Redesigning a nanobody against a bacterial HEPN-domain protein, swap by swap

The target is a HEPN domain-containing protein from an Acidobacteriota bacterium, and the sequence used here may be one domain of it. HEPN domains are small helical folds, and many belong to proteins that cut RNA. Every structure and every ranking described here was computed, and nothing was measured at the bench.

Target sequence: MQQLREHQRMQLESRPASSARPPLVASPAPRDVWWEHCRNNLGIARLLVHEGRPEALVATACWMAVESACRAALEQAGLPYAGDLEASLEQLAAPPDIWELQQLGRPARRLAGAERAVAWMASYLKRMAPDRTWGY

The binder is a nanobody, a single antibody domain of 120 residues that reaches its target mainly through three loops, CDR1, CDR2 and CDR3. Residues are numbered sequentially along each chain as shown.

Starting nanobody: QVQLQESGGGLVQAGGSLRLSCAASGSISNFNIVGWYRQAPGKQRELVAHSIGRNVRNYADSVKGRFTISRDNAKNTVYLQMNSLKPEDTAVYYCNAFRLGSGNDEYDYWGQGTQVTVSS

Structure prediction before any mutation:
Amino acid sequence: MQQLREHQRMQLESRPASSARPPLVASPAPRDVWWEHCRNNLGIARLLVHEGRPEALVATACWMAVESACRAALEQAGLPYAGDLEASLEQLAAPPDIWELQQLGRPARRLAGAERAVAWMASYLKRMAPDRTWGY
Amino acid sequence: QVQLQESGGGLVQAGGSLRLSCAASGSISNFNIVGWYRQAPGKQRELVAHSIGRNVRNYADSVKGRFTISRDNAKNTVYLQMNSLKPEDTAVYYCNAFRLGSGNDEYDYWGQGTQVTVSS
């Protein structure tokens, strides 16, 4: 109690000997929010394939991961989303087969295509913003 | 295999202008990113400007509104127009061409650099 009162007199911050939490979360950059969405959806896609879940669920998670990675890359480049994923990837000069691989058949092949597309965008982001890691 | 050669550097007074050129020994139309970096004494190399794809230009905050990147694919040349130069722009300027293939193979070419010195 004494240390808390002294802290309040001096700075009025609530980080005493009890477990004060880190500062309030600043709004993360839109680029980083999109990358977190990519990581989450790719993780979901991997789990769905591992559990043998329906193709439609795998395809949805794969598509969401790739779109989110693309939006992160577009935010880094200062570009708007171009109305669809293919046009948006073209703005980044992505090779055309990045999008075509997303449309391939079986769940494991769809996941492999999504991972290639996300890896491409992680490499792009590593080049453009080398001061952070782009794990997925 | 592409070789890059910068030219157009030199000594200029603050407020002046320079145009840097980067001549490539081969086609640059296949590169995702072409651009300019700079390195001042005792500092790390930093981004100045990128041309991404055909139409996109990205600039460091410190040069926005003063510098313009462009490219002429017919001449295999990348340009940096530098206006309103400041002493803080003093550095060696490097041309870069980068291609990222679909298999994540990276082709990353650098020029030898050209010195820009901006005096007060």

The site is mostly helical. Target residues Q76, A77, Q91, L92, D97, I98, R116, A119, W120, S123, Y124, R127 and M128 lie in helices, while L79, A93, A94 and P95 lie in loops. It offers a greasy, aromatic patch around W120, Y124 and M128, a positive charge at R127 and a negative one at D97. In the starting model, binder residue L100 in CDR3 sits on the patch, D108 forms a salt bridge with R127, and S102 reaches D97.

Each candidate below carries two swaps and is compared with the template, meaning the best design so far. A candidate that outranks the template replaces it.

1. The first candidate paired two CDR3 swaps, S102->G and D108->G. It was inferior to the template by the score, so the starting design stayed in place. In the template, S102 packed against the target's P95 and hydrogen-bonded to D97, while D108 held its salt bridge with R127. The model found no trustworthy placement for the candidate, so its own contacts can't be read. A likely reason is that glycine has no side chain with which to replace either interaction. The two swaps came together, so their shares can't be separated.

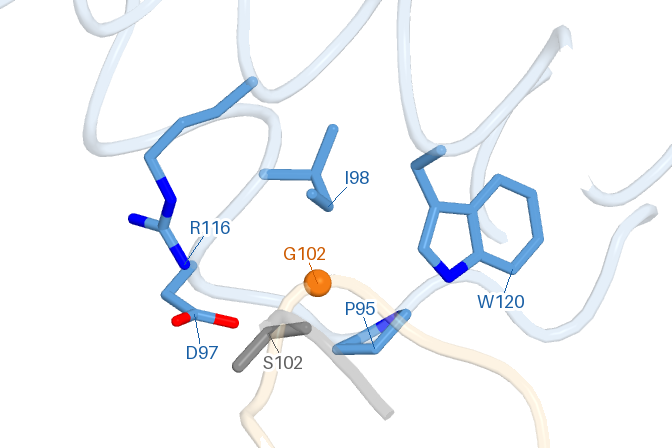
Close-up of S102->G laid onto the earlier design's pose, with the old side chain in gray, the new one in orange and target residues P95, D97, I98, R116 and W120 in blue. In every panel, a dashed line is a polar contact in that particular model; some don't hold up in repeat predictions, and the text doesn't count them.

2. Next came R54->K in CDR2 with G103->S in CDR3. By the score this candidate was superior, and it became the template. The contacts changed little. Position 54 had no steady contact with the target as arginine and had none as lysine. S103 came just within reach of the target's R116, where G103 had touched nothing steadily. Elsewhere, the binder's I52 gained packing against A77. These small differences don't clearly explain the gain, and neither swap can claim it alone.

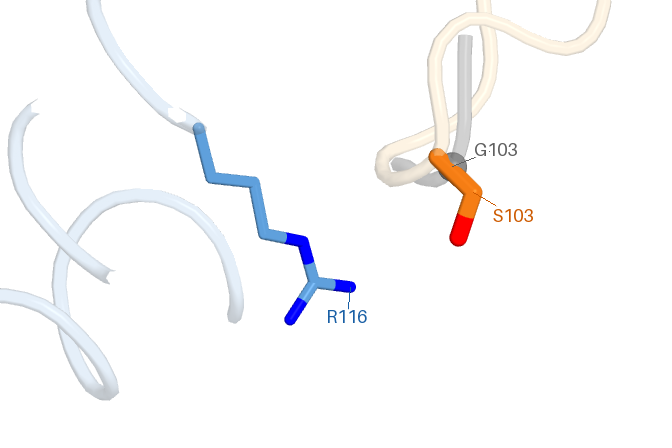
Close-up of G103->S, with target residue R116.

3. This candidate combined N58->K in CDR2 with N104->T in CDR3. It came out level with the template, which was kept. K58 made a new hydrogen bond to the backbone of the target's A77, where N58 had no steady contact. At 104, the asparagine's hydrogen bond to S123 gave way to threonine packing on A119 and S123. Two contacts disappeared elsewhere: I52 no longer packed on A77, and N96 lost its hydrogen bond to R127. Perhaps the gains and losses cancelled out.

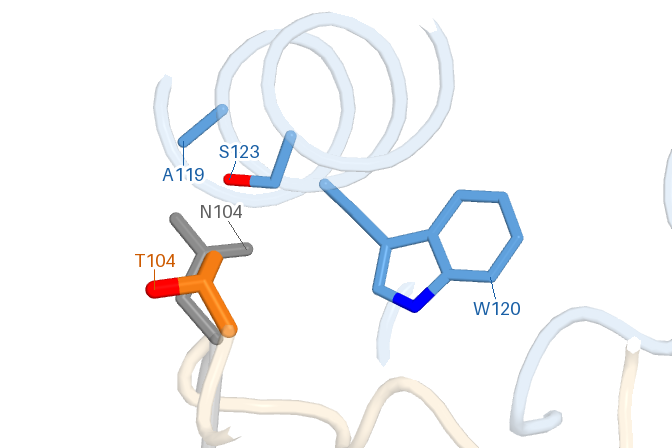
Close-up of N104->T, with target residues A119, W120 and S123.

4. Here two neighbors in CDR2 changed, I52->D and G53->P. The candidate was far inferior by the score, and the template stood. I52 had been packing against the target's A77 and M128, and G53 lay at the edge of contact with Q91. With the swaps, no reliable pose emerged. Aspartate's negative charge is probably a poor substitute for a greasy side chain beside alanine and methionine, though the proline may have contributed too.

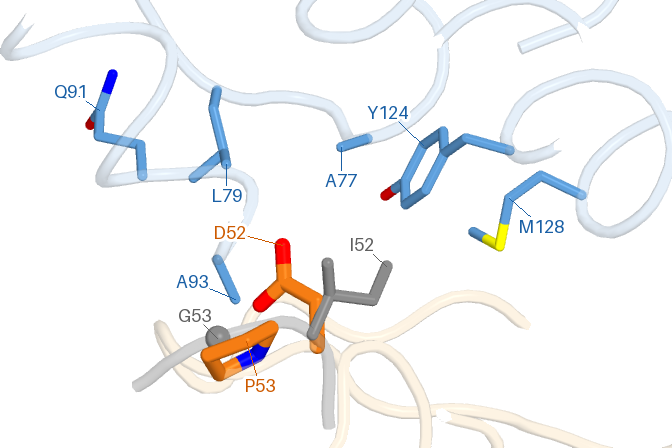
Close-up of I52->D and G53->P, with target residues A77, L79, Q91, A93, Y124 and M128.

5. Two CDR3 positions were altered next, N96->T and L100->Q. The score placed the result far below the template, which remained unchanged. N96 had hydrogen-bonded to the target's R127. L100 had packed on W120, S123 and Y124, while its backbone hydrogen-bonded to W120. The candidate's placement was too uncertain to show what replaced them. One plausible cause is glutamine's polarity, which suits an aromatic surface less well than leucine's hydrocarbon side chain. The change at 96 can't be ruled out as a contributor.

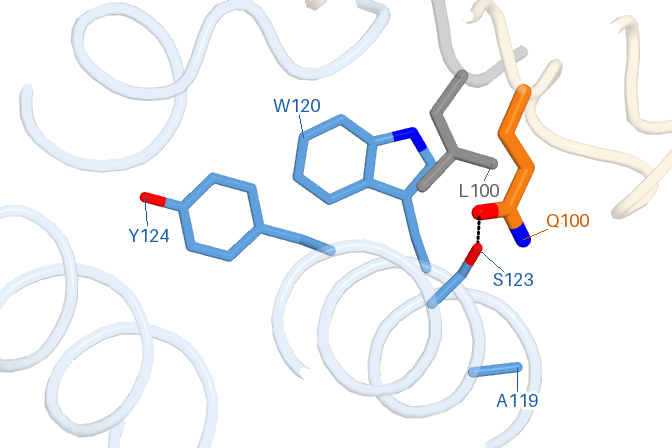
Close-up of L100->Q, with target residues A119, W120, S123 and Y124.

6. The swaps here were F31->W in CDR1 and F98->N in CDR3. Against the template, the candidate was inferior by a wide margin and was dropped. F31 had only brushed the target's A93, whereas F98 had packed on R127. The model gave no dependable view of either new residue. Asparagine is smaller than phenylalanine and has no aromatic ring, so it probably covers R127 less well. The bulkier tryptophan at 31 remains a possible culprit as well.

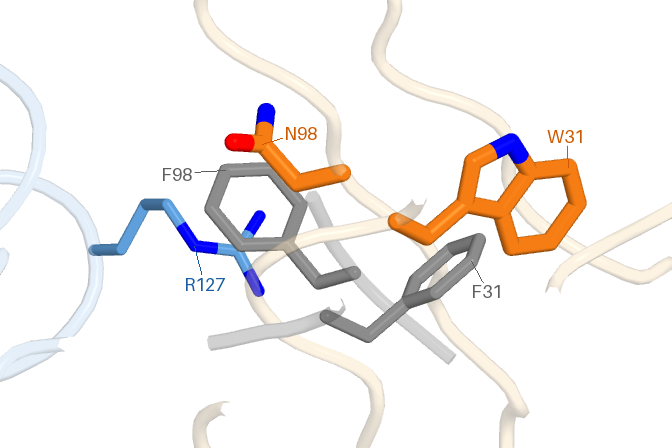
Close-up of F98->N and F31->W, with target residue R127.

7. In this candidate, both changes fell in CDR2: I52->Y and N55->T. It ranked far inferior by the score, leaving the template as it was. I52 was packing on the target's A77 and M128, while N55 had no steady contact to lose. The new pose could not be trusted. Tyrosine is larger than isoleucine and carries a polar hydroxyl, so it may not fit the same space, but the pairing leaves that unproven.

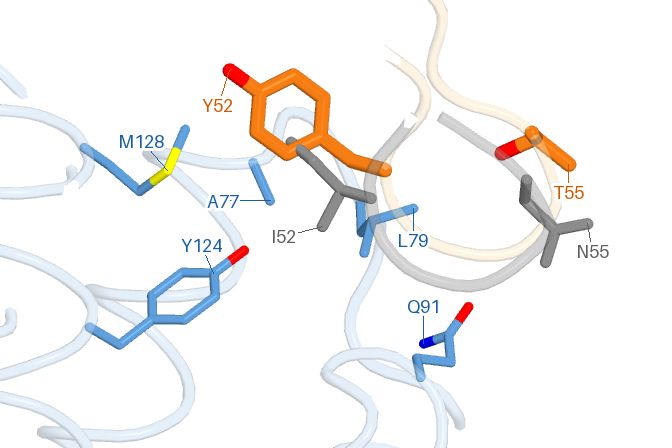
Close-up of I52->Y and N55->T, with target residues A77, L79, Q91, Y124 and M128.

8. L100->F and S103->L were tried together in CDR3. The outcome was far inferior to the template, so neither was carried forward. L100 had its packing on the target's W120, S123 and Y124 and its backbone hydrogen bond to W120, and S103 sat at the fringe of R116. No convincing placement came back. Phenylalanine is as greasy as leucine, so if position 100 was to blame, the ring's size and shape are likelier causes than polarity.

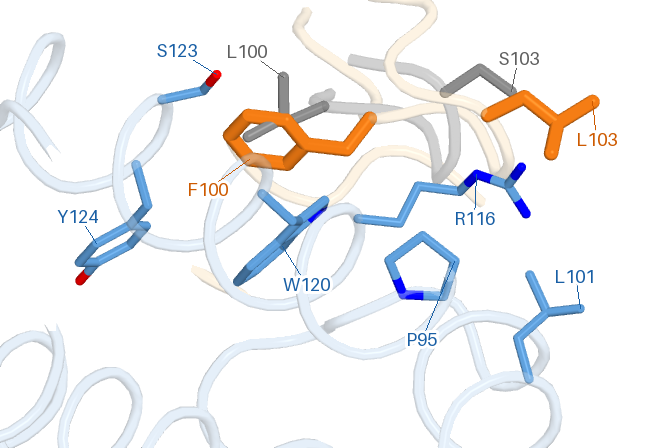
Close-up of L100->F and S103->L, with target residues P95, L101, R116, W120, S123 and Y124.

9. This time I52->W in CDR2 was joined by N104->M in CDR3. By the score the candidate was far inferior, and the template carried on. The residues replaced were I52, packed on the target's A77 and M128, and N104, hydrogen-bonded to S123. The model could not settle on a binding pose. Tryptophan is much bulkier than isoleucine and may be too large for this spot. Methionine's side chain also lacks asparagine's hydrogen-bonding ability, so the fault could lie at either position.

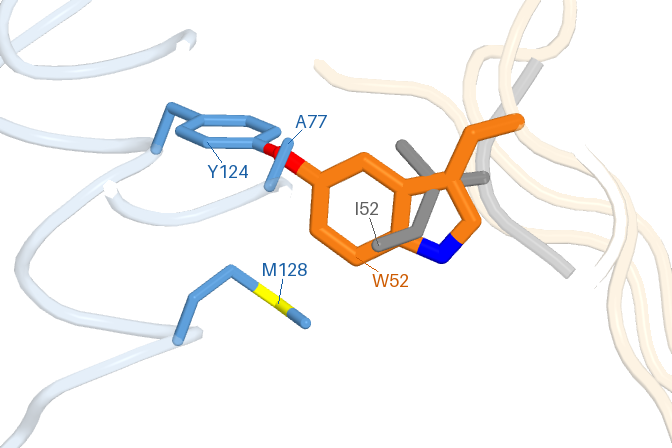
Close-up of I52->W, with target residues A77, Y124 and M128.

10. The next pair was H50->L in CDR2 and D108->T in CDR3. It proved far inferior by the score, and the template was retained. H50 made only marginal contact with the target's M128, while D108 held the salt bridge with R127. The candidate's pose was not reliable enough to interpret. Threonine carries no charge, so it can't form a salt bridge with R127, which may account for much of the drop. The histidine's part is unknown.

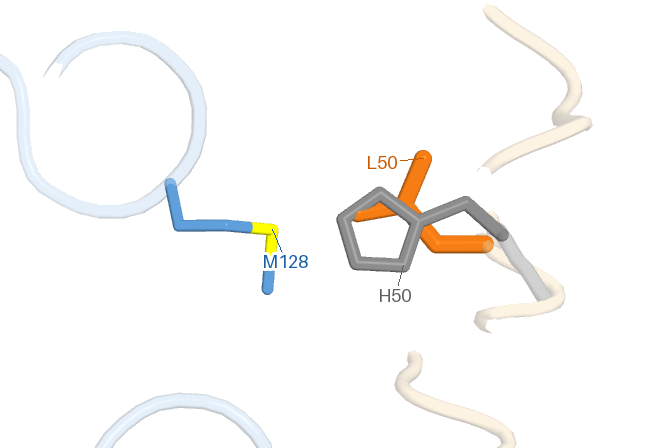
Close-up of H50->L laid onto the earlier design's pose, with target residue M128.

11. G53->H in CDR2 and S102->I in CDR3 were introduced together. The candidate fell far short of the template by the score and was set aside. G53 had skimmed the target's Q91. S102 had packed on P95 and hydrogen-bonded to D97. Nothing dependable can be said about the new contacts. Isoleucine's side chain can't hydrogen-bond, which probably makes it a poor partner for D97, although histidine's added bulk at 53 may also have mattered.

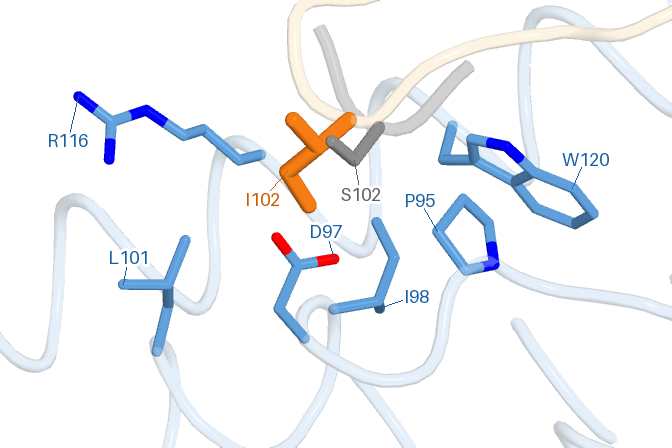
Close-up of S102->I, with target residues P95, D97, I98, L101, R116 and W120.

12. Two CDR3 residues changed in this candidate, S102->T and N104->F. It was far inferior by the score, and the template held its place. S102 had its contacts with the target's P95 and D97, and N104 its hydrogen bond to S123. The prediction gave no firm pose. Threonine keeps serine's hydroxyl, so the loss of that group can't be the explanation. Added size at one or both positions is a reasonable suspect.

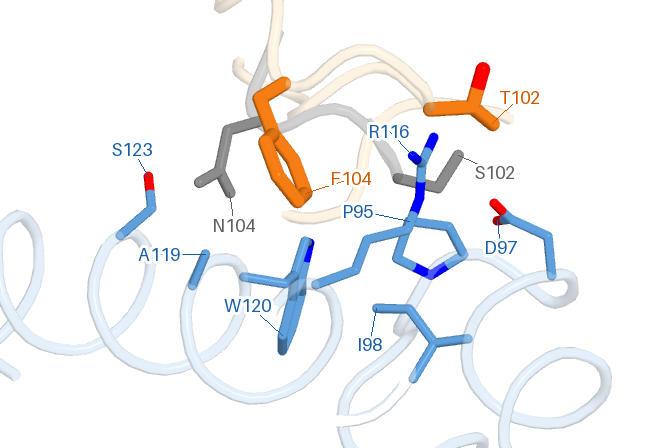
Close-up of S102->T and N104->F, with target residues P95, D97, I98, R116, A119, W120 and S123.

13. I33->L in CDR1 was combined with N58->K in CDR2. The score rated this candidate superior, and both swaps entered the template. Leucine at 33 packed on the target's M128, just as isoleucine had. K58 formed a hydrogen bond to the backbone of Q76, where N58 had made no steady contact. That new bond is the clearest visible gain and may have helped, but the same swap had only drawn level in other company.

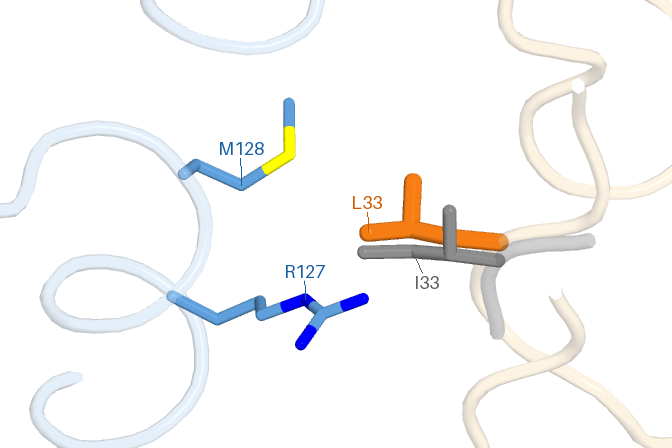
Close-up of I33->L, with target residues R127 and M128.

14. The swaps here were V56->G in CDR2 and N104->T in CDR3. This candidate was far superior by the score and became the template. V56 had packed on the target's L79, and G56 merely grazed it. At 104, the hydrogen bond to S123 was replaced by threonine packing on A119 and S123. L33 also picked up packing on Y124. The added packing may have helped, but these contacts don't fully account for so large a gain, and the credit can't be divided.

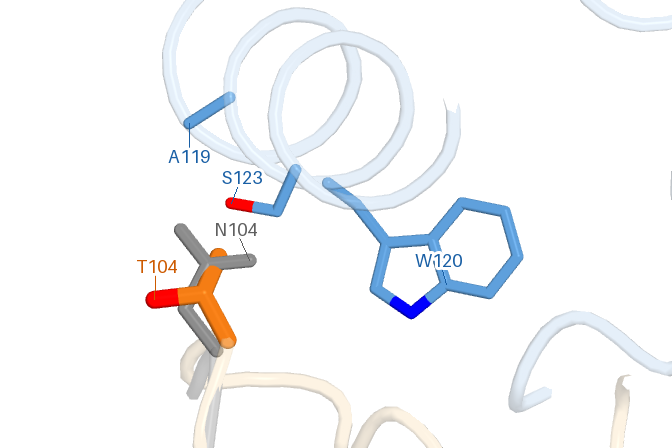
Close-up of N104->T, with target residues A119, W120 and S123.

15. N32->Y in CDR1 and S102->F in CDR3 made up the next candidate. It was far inferior to the template, which did not change. N32 had hydrogen-bonded to the backbone of the target's L92 and A93 and packed on W120. S102 had packed on P95 and hydrogen-bonded to D97. The new complex had no credible pose. Both replacements are much larger than the originals, so crowding is a plausible cause.

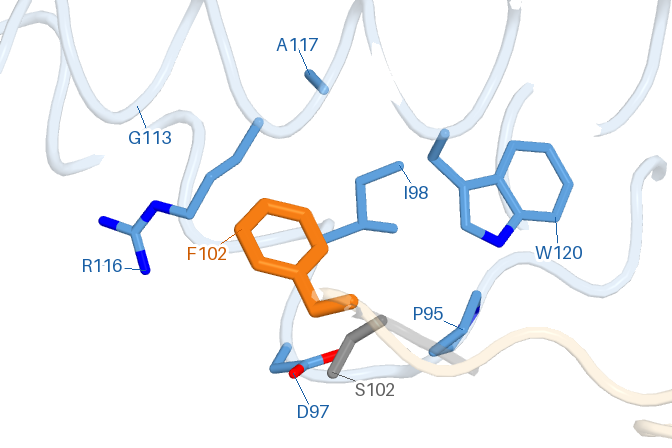
Close-up of S102->F, with target residues P95, D97, I98, G113, R116, A117 and W120.

16. L100->Y and D108->N were tested as a pair in CDR3. By the score the result was far inferior, and neither swap was kept. L100 had packed on the target's W120, S123 and Y124, with its backbone hydrogen-bonded to W120, and D108 had held R127 by a salt bridge. The modelled placement was too doubtful to read. Asparagine is close to aspartate in size but neutral, so losing the charge opposite R127 is one likely cost. Tyrosine at 100 may be another.

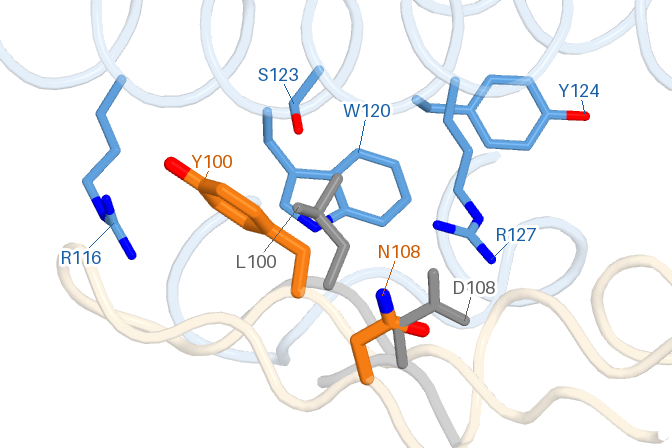
Close-up of L100->Y and D108->N, with target residues R116, W120, S123, Y124 and R127.

17. This candidate joined N32->I in CDR1 to K58->T in CDR2. It was inferior by the score, and the template was kept. Here the pose was readable. I32 packed on the target's L92, W120 and Y124 but gave up N32's hydrogen bonds to the backbone of L92 and A93. T58 lost K58's hydrogen bond to the backbone of Q76. Y37 also lost its hydrogen bond to R127. L33, H50 and I52 gained packing on R127, M128 and Y124 respectively. The extra packing apparently did not make up for the lost hydrogen bonds.

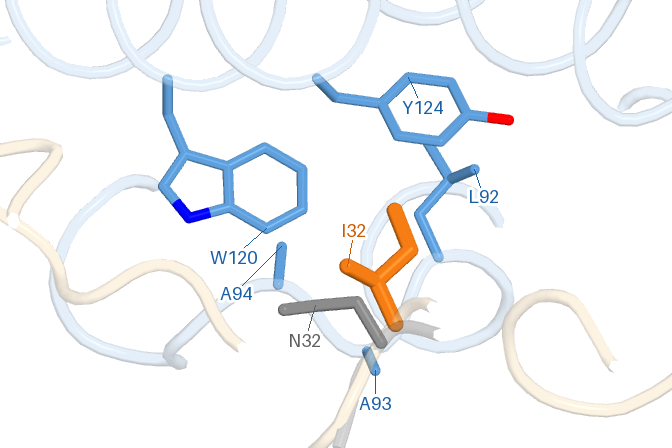
Close-up of N32->I, with target residues L92, A93, A94, W120 and Y124.

The overall best was the candidate from paragraph 14. It differs from the starting nanobody by I33->L, R54->K, V56->G, N58->K, G103->S and N104->T. It ranked far superior to that start by the score, with a confidently predicted interface.

Best design: QVQLQESGGGLVQAGGSLRLSCAASGSISNFNLVGWYRQAPGKQRELVAHSIGKNGRKYADSVKGRFTISRDNAKNTVYLQMNSLKPEDTAVYYCNAFRLGSSTDEYDYWGQGTQVTVSS

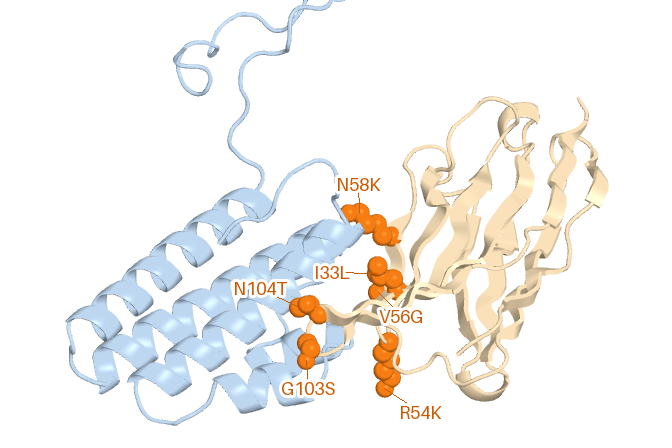
The whole final complex, with the target in pale blue, the binder in pale orange and the side chains that differ from the start as orange spheres.

What this target wants from a binder, as far as the predictions go, is a greasy contact framed by well-placed polar ones. At position 100 they favor leucine against W120, S123 and Y124; glutamine, phenylalanine and tyrosine all came with large drops. At 52 they favor isoleucine, and aspartate, tyrosine and tryptophan fared badly. Position 33 appears to tolerate either isoleucine or leucine.

Among the polar positions, the predictions favor a negative charge at 108 to pair with R127, since glycine, threonine and asparagine all accompanied losses. At 102 they favor serine, small and able to hydrogen-bond, near P95 and D97; glycine, threonine, isoleucine and phenylalanine all ranked lower. Asparagine at 32 is favored for its hydrogen bonds to the backbone of L92 and A93. Lysine at 58 looks useful for reaching the backbone at Q76, and threonine at 104 for packing on A119 and S123, though each also appeared in the candidate that only drew level. F98 and N96, both in contact with R127, are best left alone on the limited evidence of one trial each.

The patterns to avoid are bulk or charge at 52, any of the tested replacements at 100 or 102, and loss of the charge at 108. Every swap was tried alongside another, so these are leanings rather than isolated effects, and whether the best design binds at all remains unknown.